Target, the transcriptional repressor DicA from Providencia: MNNLVNIFSNEQIGEQIKYKRRLMGLTGKALGDRMKLSQQQISRYERGTQNFTIRRLCEFSIHLNCQIDYLLISRLD

Starting nanobody (VHH): EVQLQASGGGLVQAGGSLRLSCAASGSPLLLPREAWYRQSPGKERELVAKSRAGRTYYADSVKGRFTISNDAAKNTVDLQMNSLKPEDTAVYYCNALFYVFGPKVVVLVDVWGQGTQVTVSS

Predicted starting complex, target first:
């Protein structure tokens, strides 16, 4: 039986993505260009209205130059 | 649902080696932590080895003899056990944390495998 440890809402993950993107000085369009996603698609992830997959979350971590754990653990660094 | 299956146990002479494997099924995996525990008769389950974010920990009783590793091609977490001693006789359990991706959330779950018996004869 699987034991629940933690739950991360798509809104929390999206907010952390936006935070890290802004720390790097990237616009939503710039990040989208790097990931081959439209600015609108980036906005949906950042607002939490688009579900994540492991592959997509890994892609965010790569292009935001951070570990996946950073995107799942809220920090202001 | 993510499931873990431990295998590779058996009977081995003291000084011998065994490699345990823990196979995960269900979702594709990035495991933030994997661990091996063991339980000898009459004792509490004890942590043997764990791996988190590329850092490893080993119980003092197995340090230098056991190695935890991942095999991404097989999607397994392995425990290489060398220089086995009768005191290593136990049921070995694998344990892992998994991210499960669902609508609107990502869930972190703690999953245990069924045990595999290791018996080391003197």
């Amino acid at each position: 039986m699987n034991n629940l440890v933690n739950i991360f809402s798509n809104e929390q993950i999206g907010e952390q993505i936006k935070y890290k993107r802004r720390l790097m000085g990237l616009t939503g369009k710039a990040l989208g260009d790097r990931m081959k996603l439209s600015q609108q698609q980036i906005s949906r992830y950042e607002r939490g209205t688009q579900n994540f997959t492991i592959r997509r979350l890994c892609e965010f971590s790569i292009h935001l130059n951070c570990q996946i754990d950073y995107l799942l653990i809220s920090r202001l660094d | 649902e993510v499931q873990l299956q431990a295998s590779g146990g058996g009977l081995v002479q003291a000084g011998g080696s065994l490699r345990l494997s823990c196979a995960a099924s269900g979702s594709p995996l990035l495991l933030p932590r994997e661990a091996w525990y063991r339980q000898s008769p009459g004792k509490e389950r004890e942590l043997v080895a764990k791996s988190r974010a590329g850092r490893t920990y080993y119980a003092d009783s197995v340090k230098g003899r056991f190695t935890i590793s991942n095999d991404a091609a097989k999607n397994t977490v392995d425990l290489q056990m060398n220089s086995l001693k009768p005191e290593d006789t136990a049921v070995y359990y694998c344990n892992a944390l998994f991210y499960v991706f669902g609508p609107k959330v990502v869930v972190l779950v703690d999953v245990w495998g069924q045990g595999t018996q290791v018996t080391v004869s003197s």

The site combined the target's N-terminal strand, Asn2 to Ser9, with a largely hydrophobic surface that included Ile13, Phe52, Ile54, Leu57, Ile68 and Leu72. In the starting design, the binder's CDR3 ran along that strand: Lys104, Val106, Leu108 and Asp110 formed backbone hydrogen bonds with target Asn10, Phe8, Val5/Asn6 and Asn3, respectively. Binder Phe101 lay against target Phe52, Thr53, Ile54 and Leu57, while binder Tyr99 hydrogen-bonded to target Asp69 and rested on Leu72. From CDR1, Leu30 reached target Ile54.

All structures and binding outcomes here are computed predictions, with no affinity measurements behind them. Numbering is sequential along each chain and follows no antibody scheme. Replacements were made in the binder, and each variant was compared with the baseline, the best design up to that point.

## Variant 1: positions 29 and 110

p.Leu29Gly + p.Asp110Glu was predicted to improve binding and became the baseline. CDR1 position 29 had no consistent target contact as either leucine or glycine. In CDR3, the longer Glu110 kept the backbone hydrogen bond with target Asn3 but lost the aspartate's packing against that residue. Elsewhere, binder Phe98 gained contact with target Asn2, and binder Val107 with target Ile7. A closer fit along the strand may have contributed, but neither replacement was tested alone.

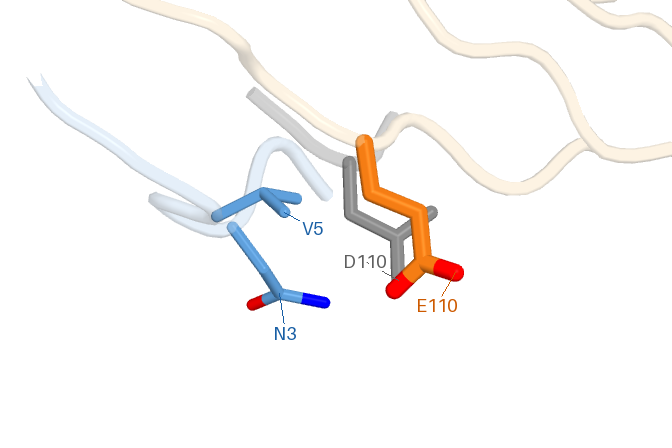
Close-up of p.Asp110Glu, with the old side chain in gray, the new one in orange, and target Asn3 and Val5 in blue. The close-ups each come from a single predicted structure, whose polar contacts are dashed; a bond that most other predictions lack is treated as absent in the text.

## Variant 2: position 106

p.Val106Ile left predicted affinity essentially unchanged and was not retained. Like valine, isoleucine at this CDR3 position kept the backbone bond with target Phe8 and the side-chain contact with target Ile13. Binder Glu1 also came to rest on target Asn2. Both valine and isoleucine are hydrophobic, β-branched and well suited to strands, which probably made them interchangeable here.

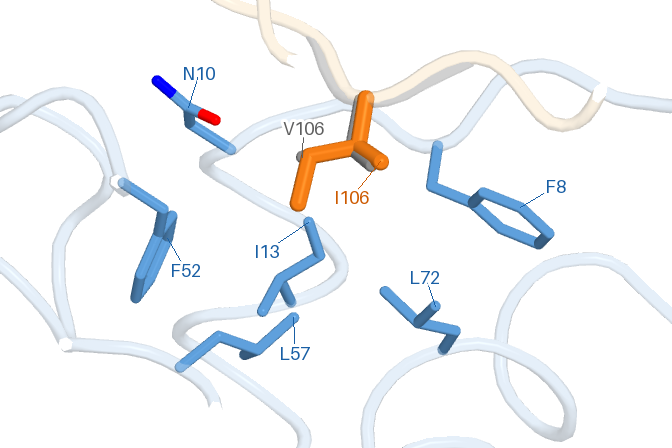
p.Val106Ile with target Phe8, Asn10, Ile13, Phe52, Leu57 and Leu72.

## Variant 3: position 99

p.Tyr99Asn scored far below the baseline and was discarded. The tyrosine had combined a hydrogen bond to target Asp69 with packing on target Leu72. The variant could not be placed reliably on the target, so its contacts were unknown. Asparagine can donate hydrogen bonds, but it is much shorter and has no ring, and it probably could not fill either role.

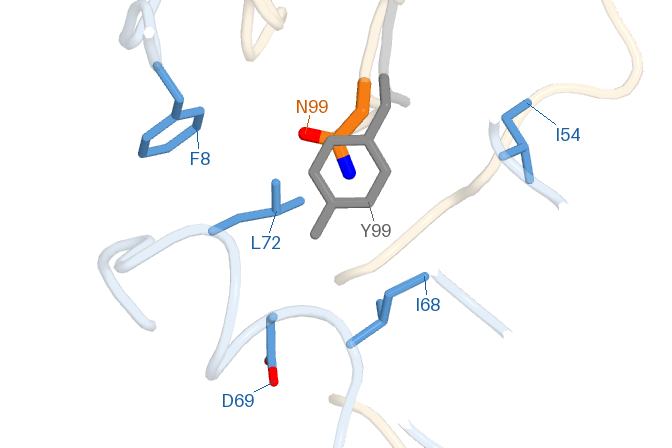
p.Tyr99Asn with target Phe8, Ile54, Ile68, Asp69 and Leu72.

## Variant 4: position 99

p.Tyr99His was predicted to impair binding, so tyrosine stayed. Histidine still lay against target Leu72 but made no hydrogen bond to target Asp69, and binder Val107 moved its contact from target Ile7 to Leu4. The milder penalty relative to asparagine suggested that a ring preserved part of the interaction, while reaching the carboxylate took the length and hydroxyl of tyrosine.

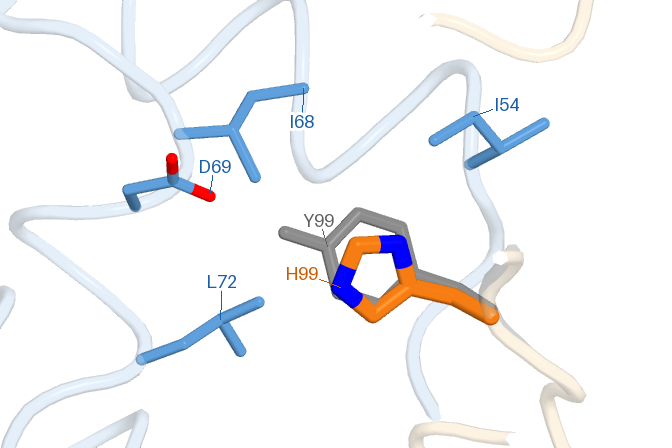
p.Tyr99His with target Ile54, Ile68, Asp69 and Leu72.

## Variant 5: positions 30 and 103

Predicted affinity was lower for p.Leu30Thr + p.Pro103Leu, and the pair was dropped. In the baseline, binder Leu30 lay against target Ile54 and Ile68, whereas the shorter, more polar threonine only grazed Ile54. CDR3 position 103 had marginal contact with target Asn51 as either proline or leucine. Lost hydrophobic contact at position 30 was a plausible cause, although removing the proline could also have loosened the loop.

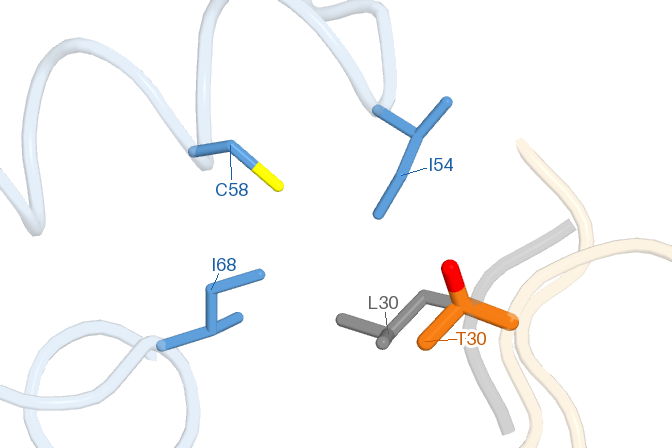
p.Leu30Thr with target Ile54, Cys58 and Ile68.

## Variant 6: positions 106 and 111

p.Val106Ile + p.Val111Asn scored level with the baseline, which remained in place. Ile106 again reproduced the valine's contacts with target Phe8 and Ile13. Binder Val111 had rested on target Asn2, and asparagine instead hydrogen-bonded to that residue and to the backbone of target Met1. Binder Glu1 and Tyr99 gained contacts with target Asn2 and Phe8, respectively, while binder Val107 lost target Ile7. The new hydrogen bonds brought no net predicted benefit, perhaps because water competes readily at a chain end.

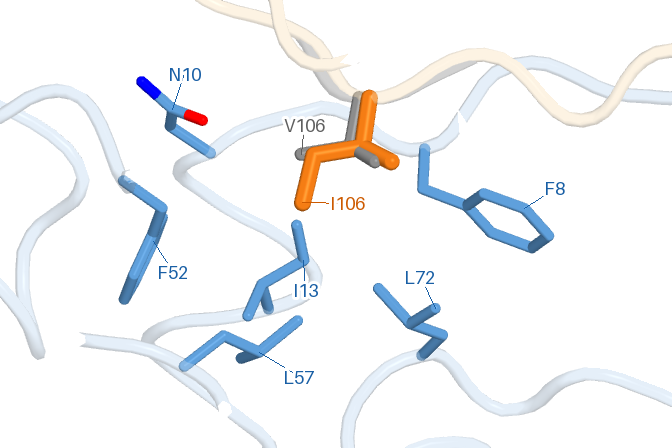
p.Val106Ile with target Phe8, Asn10, Ile13, Phe52, Leu57 and Leu72.

## Variant 7: positions 101 and 109

p.Phe101Ile + p.Val109Asn was expected neither to help nor to hurt, and was not kept. Binder Ile101 retained contact with target Phe52, Thr53 and Ile54 but no longer reached Leu57. At CDR3 position 109, contact shifted from target Asn2 to Asn3. The backbone of binder Val2 gained a hydrogen bond to target Asn2, and binder Leu30 lost target Ile54. A smaller aliphatic residue thus appeared acceptable at position 101, though the accompanying replacement could have masked a cost.

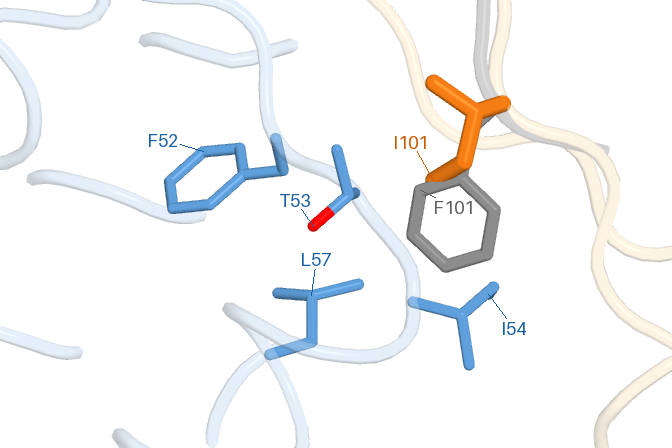
p.Phe101Ile with target Phe52, Thr53, Ile54 and Leu57.

## Variant 8: positions 101 and 111

p.Phe101Tyr + p.Val111Leu was predicted to destabilize the complex severely and was rejected. No dependable binding arrangement emerged to compare with the baseline, where binder Phe101 sat against target Phe52, Thr53, Ile54 and Leu57, and binder Val111 against target Asn2. The added hydroxyl may have been too bulky or too polar for the hydrophobic patch, but an effect of Leu111 could not be excluded.

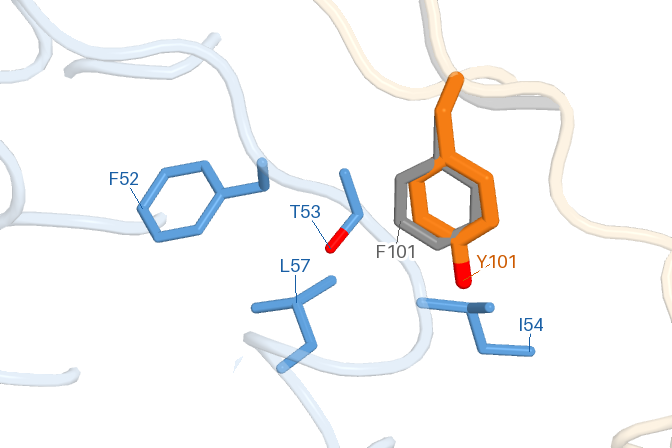
p.Phe101Tyr with target Phe52, Thr53, Ile54 and Leu57.

## Variant 9: position 101

With p.Phe101Trp, predicted affinity was far lower, and phenylalanine was retained. The modelled complex was too uncertain to assign contacts, but this time the result belonged to position 101 alone. Together with the isoleucine and tyrosine variants, it suggested that the patch around target Phe52, Ile54 and Leu57 had room for a nonpolar side chain no larger than phenylalanine.

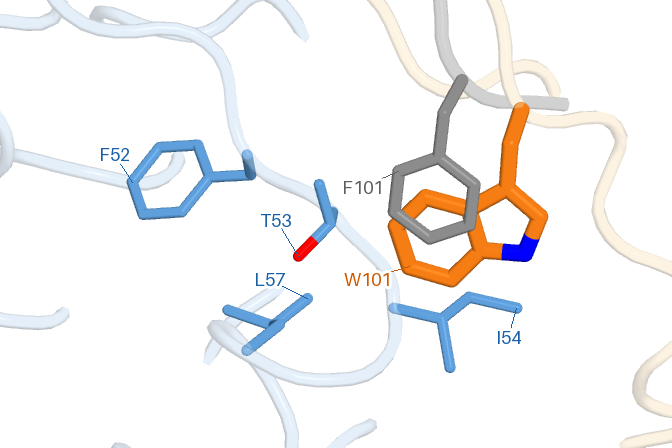
p.Phe101Trp with target Phe52, Thr53, Ile54 and Leu57.

## Variant 10: position 106

p.Val106Ala was expected to hurt binding and was set aside. Alanine kept the backbone bond with target Phe8 and lay against that residue, but lost target Ile13. Binder Phe98 also lost target Asn2. New contacts from binder Lys50 to the backbone of target Asp77, binder Tyr99 to target Phe8, and binder Val107 to target Leu4 did not compensate. Since isoleucine was tolerated, the position probably needed enough hydrophobic bulk to reach Ile13; alanine is also a poorer strand former.

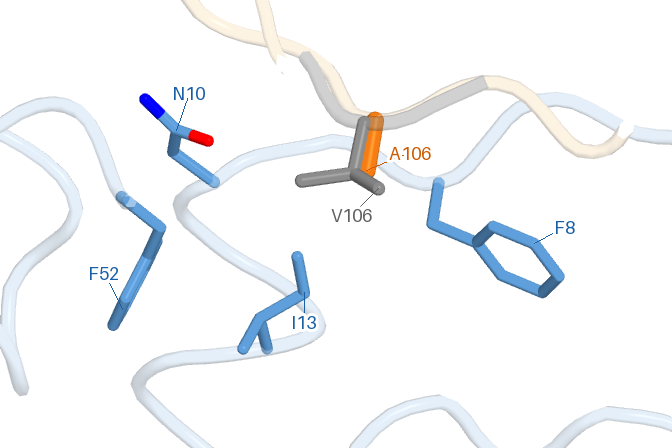
p.Val106Ala with target Phe8, Asn10, Ile13 and Phe52.

## Variant 11: position 32

p.Pro32Asn scored above the baseline and succeeded it, carrying Gly29 and Glu110 forward. This CDR1 position only brushed target Asp69 before and after, so direct contact did not explain the gain. Elsewhere, binder Tyr99 gained packing on target Phe8, binder Val106 reached target Leu72, and the backbone of binder Val2 hydrogen-bonded to target Asn2. Binder Leu30 lost target Ile54, and binder Phe98 and Val109 lost target Asn2. Releasing the proline's backbone constraint may have let the loops settle differently.

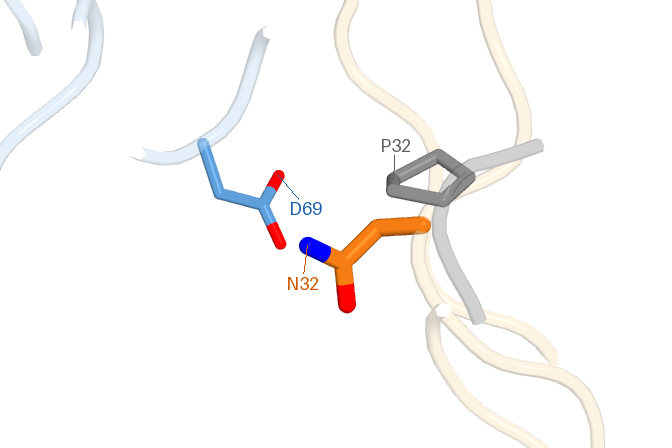
p.Pro32Asn with target Asp69.

## Variant 12: positions 99 and 107

p.Tyr99Arg + p.Val107Ile was predicted to impair binding greatly and was not adopted. In the baseline, binder Tyr99 contacted target Phe8 and Leu72 and bonded to Asp69, while binder Val107 rested on target Leu4. The variant gave no trustworthy model of the complex. Arginine could in principle pair with Asp69, but its flexible, charged side chain may have been a poor substitute for a ring on that hydrophobic surface. This fitted the other position 99 results, although Ile107 was not tested separately.

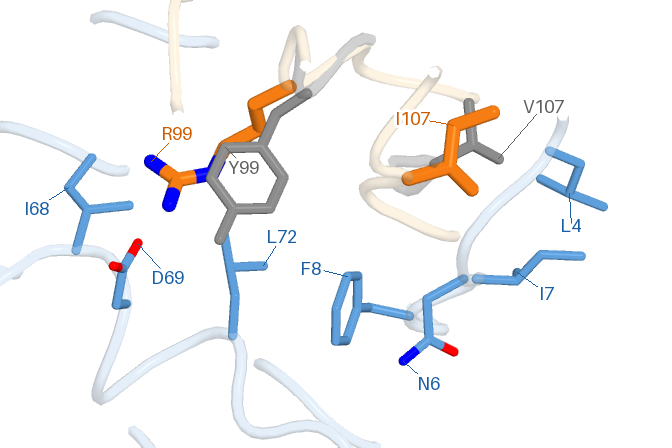
p.Tyr99Arg + p.Val107Ile laid onto the baseline pose, with target Leu4, Asn6, Ile7, Phe8, Ile68, Asp69 and Leu72.

## Variant 13: positions 28 and 106

Predicted affinity was about the same for p.Pro28Asn + p.Val106Ile, so the baseline stood. In CDR1, Pro28 had no stable target contact, and asparagine only skimmed target Ile54, which binder Leu30 contacted again. Binder Ile106 kept its interactions with target Phe8 and Ile13 but lacked the valine's contact with target Leu72. These small exchanges were consistent with isoleucine's earlier neutrality.

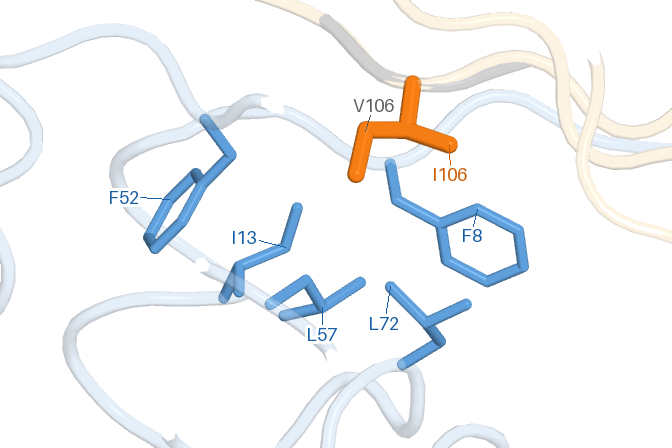
p.Val106Ile with target Phe8, Ile13, Phe52, Leu57 and Leu72.

## Variant 14: position 105

p.Val105Gly was predicted to destabilize the complex and was discarded. The CDR3 valine had packed against target Ile7, whereas glycine made only glancing contact with target Phe8, Ser9 and Asn10. Binder Lys104 lost its backbone hydrogen bond to target Asn51, while the backbone of binder Pro103 gained one to target Asn10. The penalty probably reflected both the missing hydrophobic contact and greater flexibility in the paired strand.

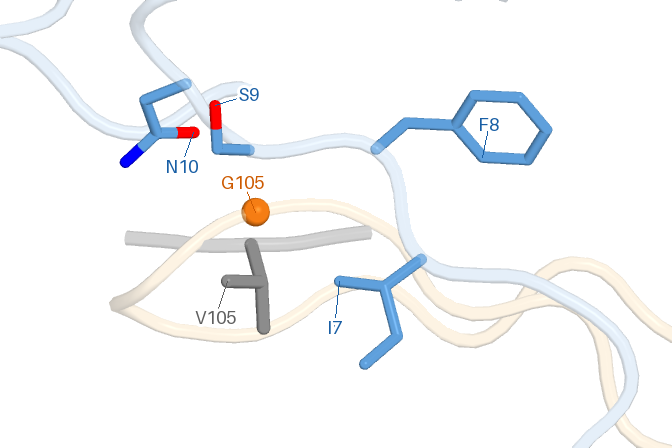
p.Val105Gly with target Ile7, Phe8, Ser9 and Asn10.

## Variant 15: position 102

p.Gly102Leu had no appreciable effect on predicted binding and was not carried forward. Both glycine and leucine made only slight contact with target Asn51. Although this position followed Phe101 in CDR3, its added hydrophobic side chain apparently found no target surface to cover.

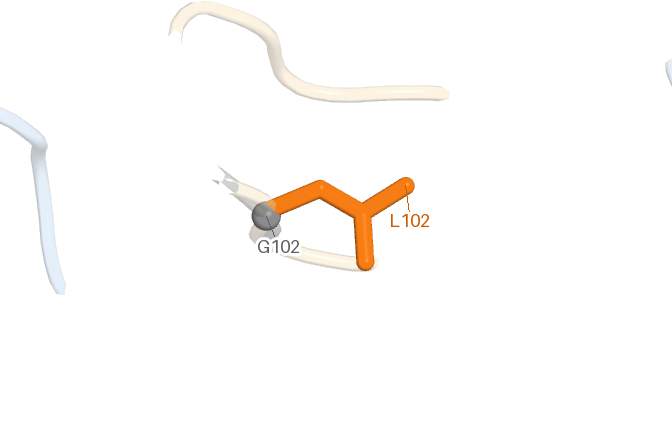
p.Gly102Leu, with no target residue near enough to be drawn.

## Variant 16: positions 28 and 102

p.Pro28Asn + p.Gly102Leu scored about even with the baseline and did not replace it. Binder Asn28 again grazed target Ile54, where proline had made no lasting contact, and binder Leu102 lost even the glycine's marginal contact with target Asn51. Binder Leu30 and Val109 regained target Ile54 and Asn2, respectively, without a net predicted gain. Both altered positions appeared peripheral.

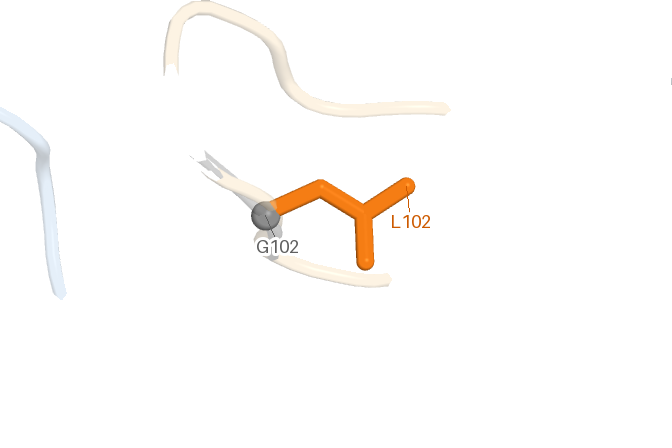
p.Gly102Leu, with no target residue within drawing range.

## Final design and target preferences

The best design overall was variant 11, carrying p.Leu29Gly + p.Pro32Asn + p.Asp110Glu: EVQLQASGGGLVQAGGSLRLSCAASGSPGLLNREAWYRQSPGKERELVAKSRAGRTYYADSVKGRFTISNDAAKNTVDLQMNSLKPEDTAVYYCNALFYVFGPKVVVLVEVWGQGTQVTVSS

It scored far above the starting design in predicted binding, and its modelled interface was of moderate confidence. The CDR3 strand pairing persisted, binder Leu30 rested on target Ile68, and Arg52 in the binder's CDR2 formed a salt bridge with target Asp69, a contact that no variant tested directly.

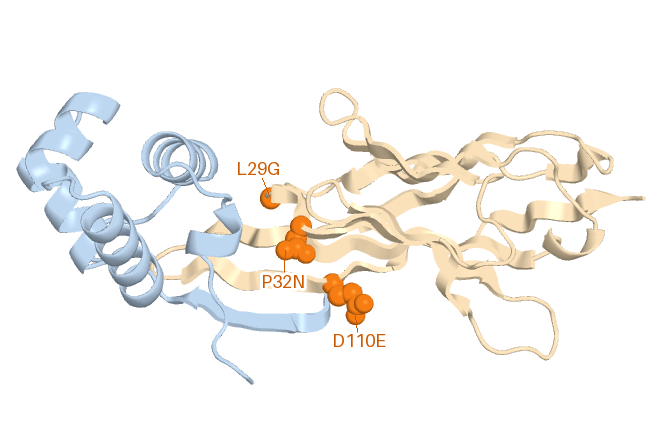
The final complex, with the target in pale blue, the binder in pale orange, and side chains that differ from the start as orange spheres.

The predictions favored a CDR3 that paired its backbone with the target's N-terminal strand through positions 104, 106, 108 and 110, supported by well-fitted hydrophobic side chains. Binder position 99 did best as tyrosine, which covered target Phe8 and Leu72 while bonding to Asp69. Position 101 suited phenylalanine, or possibly isoleucine, against the patch around target Phe52 and Ile54. Valine at 105 covered target Ile7, and valine or isoleucine at 106 reached target Ile13. In CDR1, asparagine was preferred to proline at 32, and leucine at 30 was probably worth keeping.

The predictions argued against asparagine or histidine at binder position 99, tryptophan at 101, glycine at 105 and alanine at 106. Arginine at 99, tyrosine at 101 and threonine at 30 were also suspect, though each was tested only in a pair. Replacements at peripheral positions 28 and 102, and extra hydrogen bonds to the target's N-terminus from position 111, offered no predicted advantage.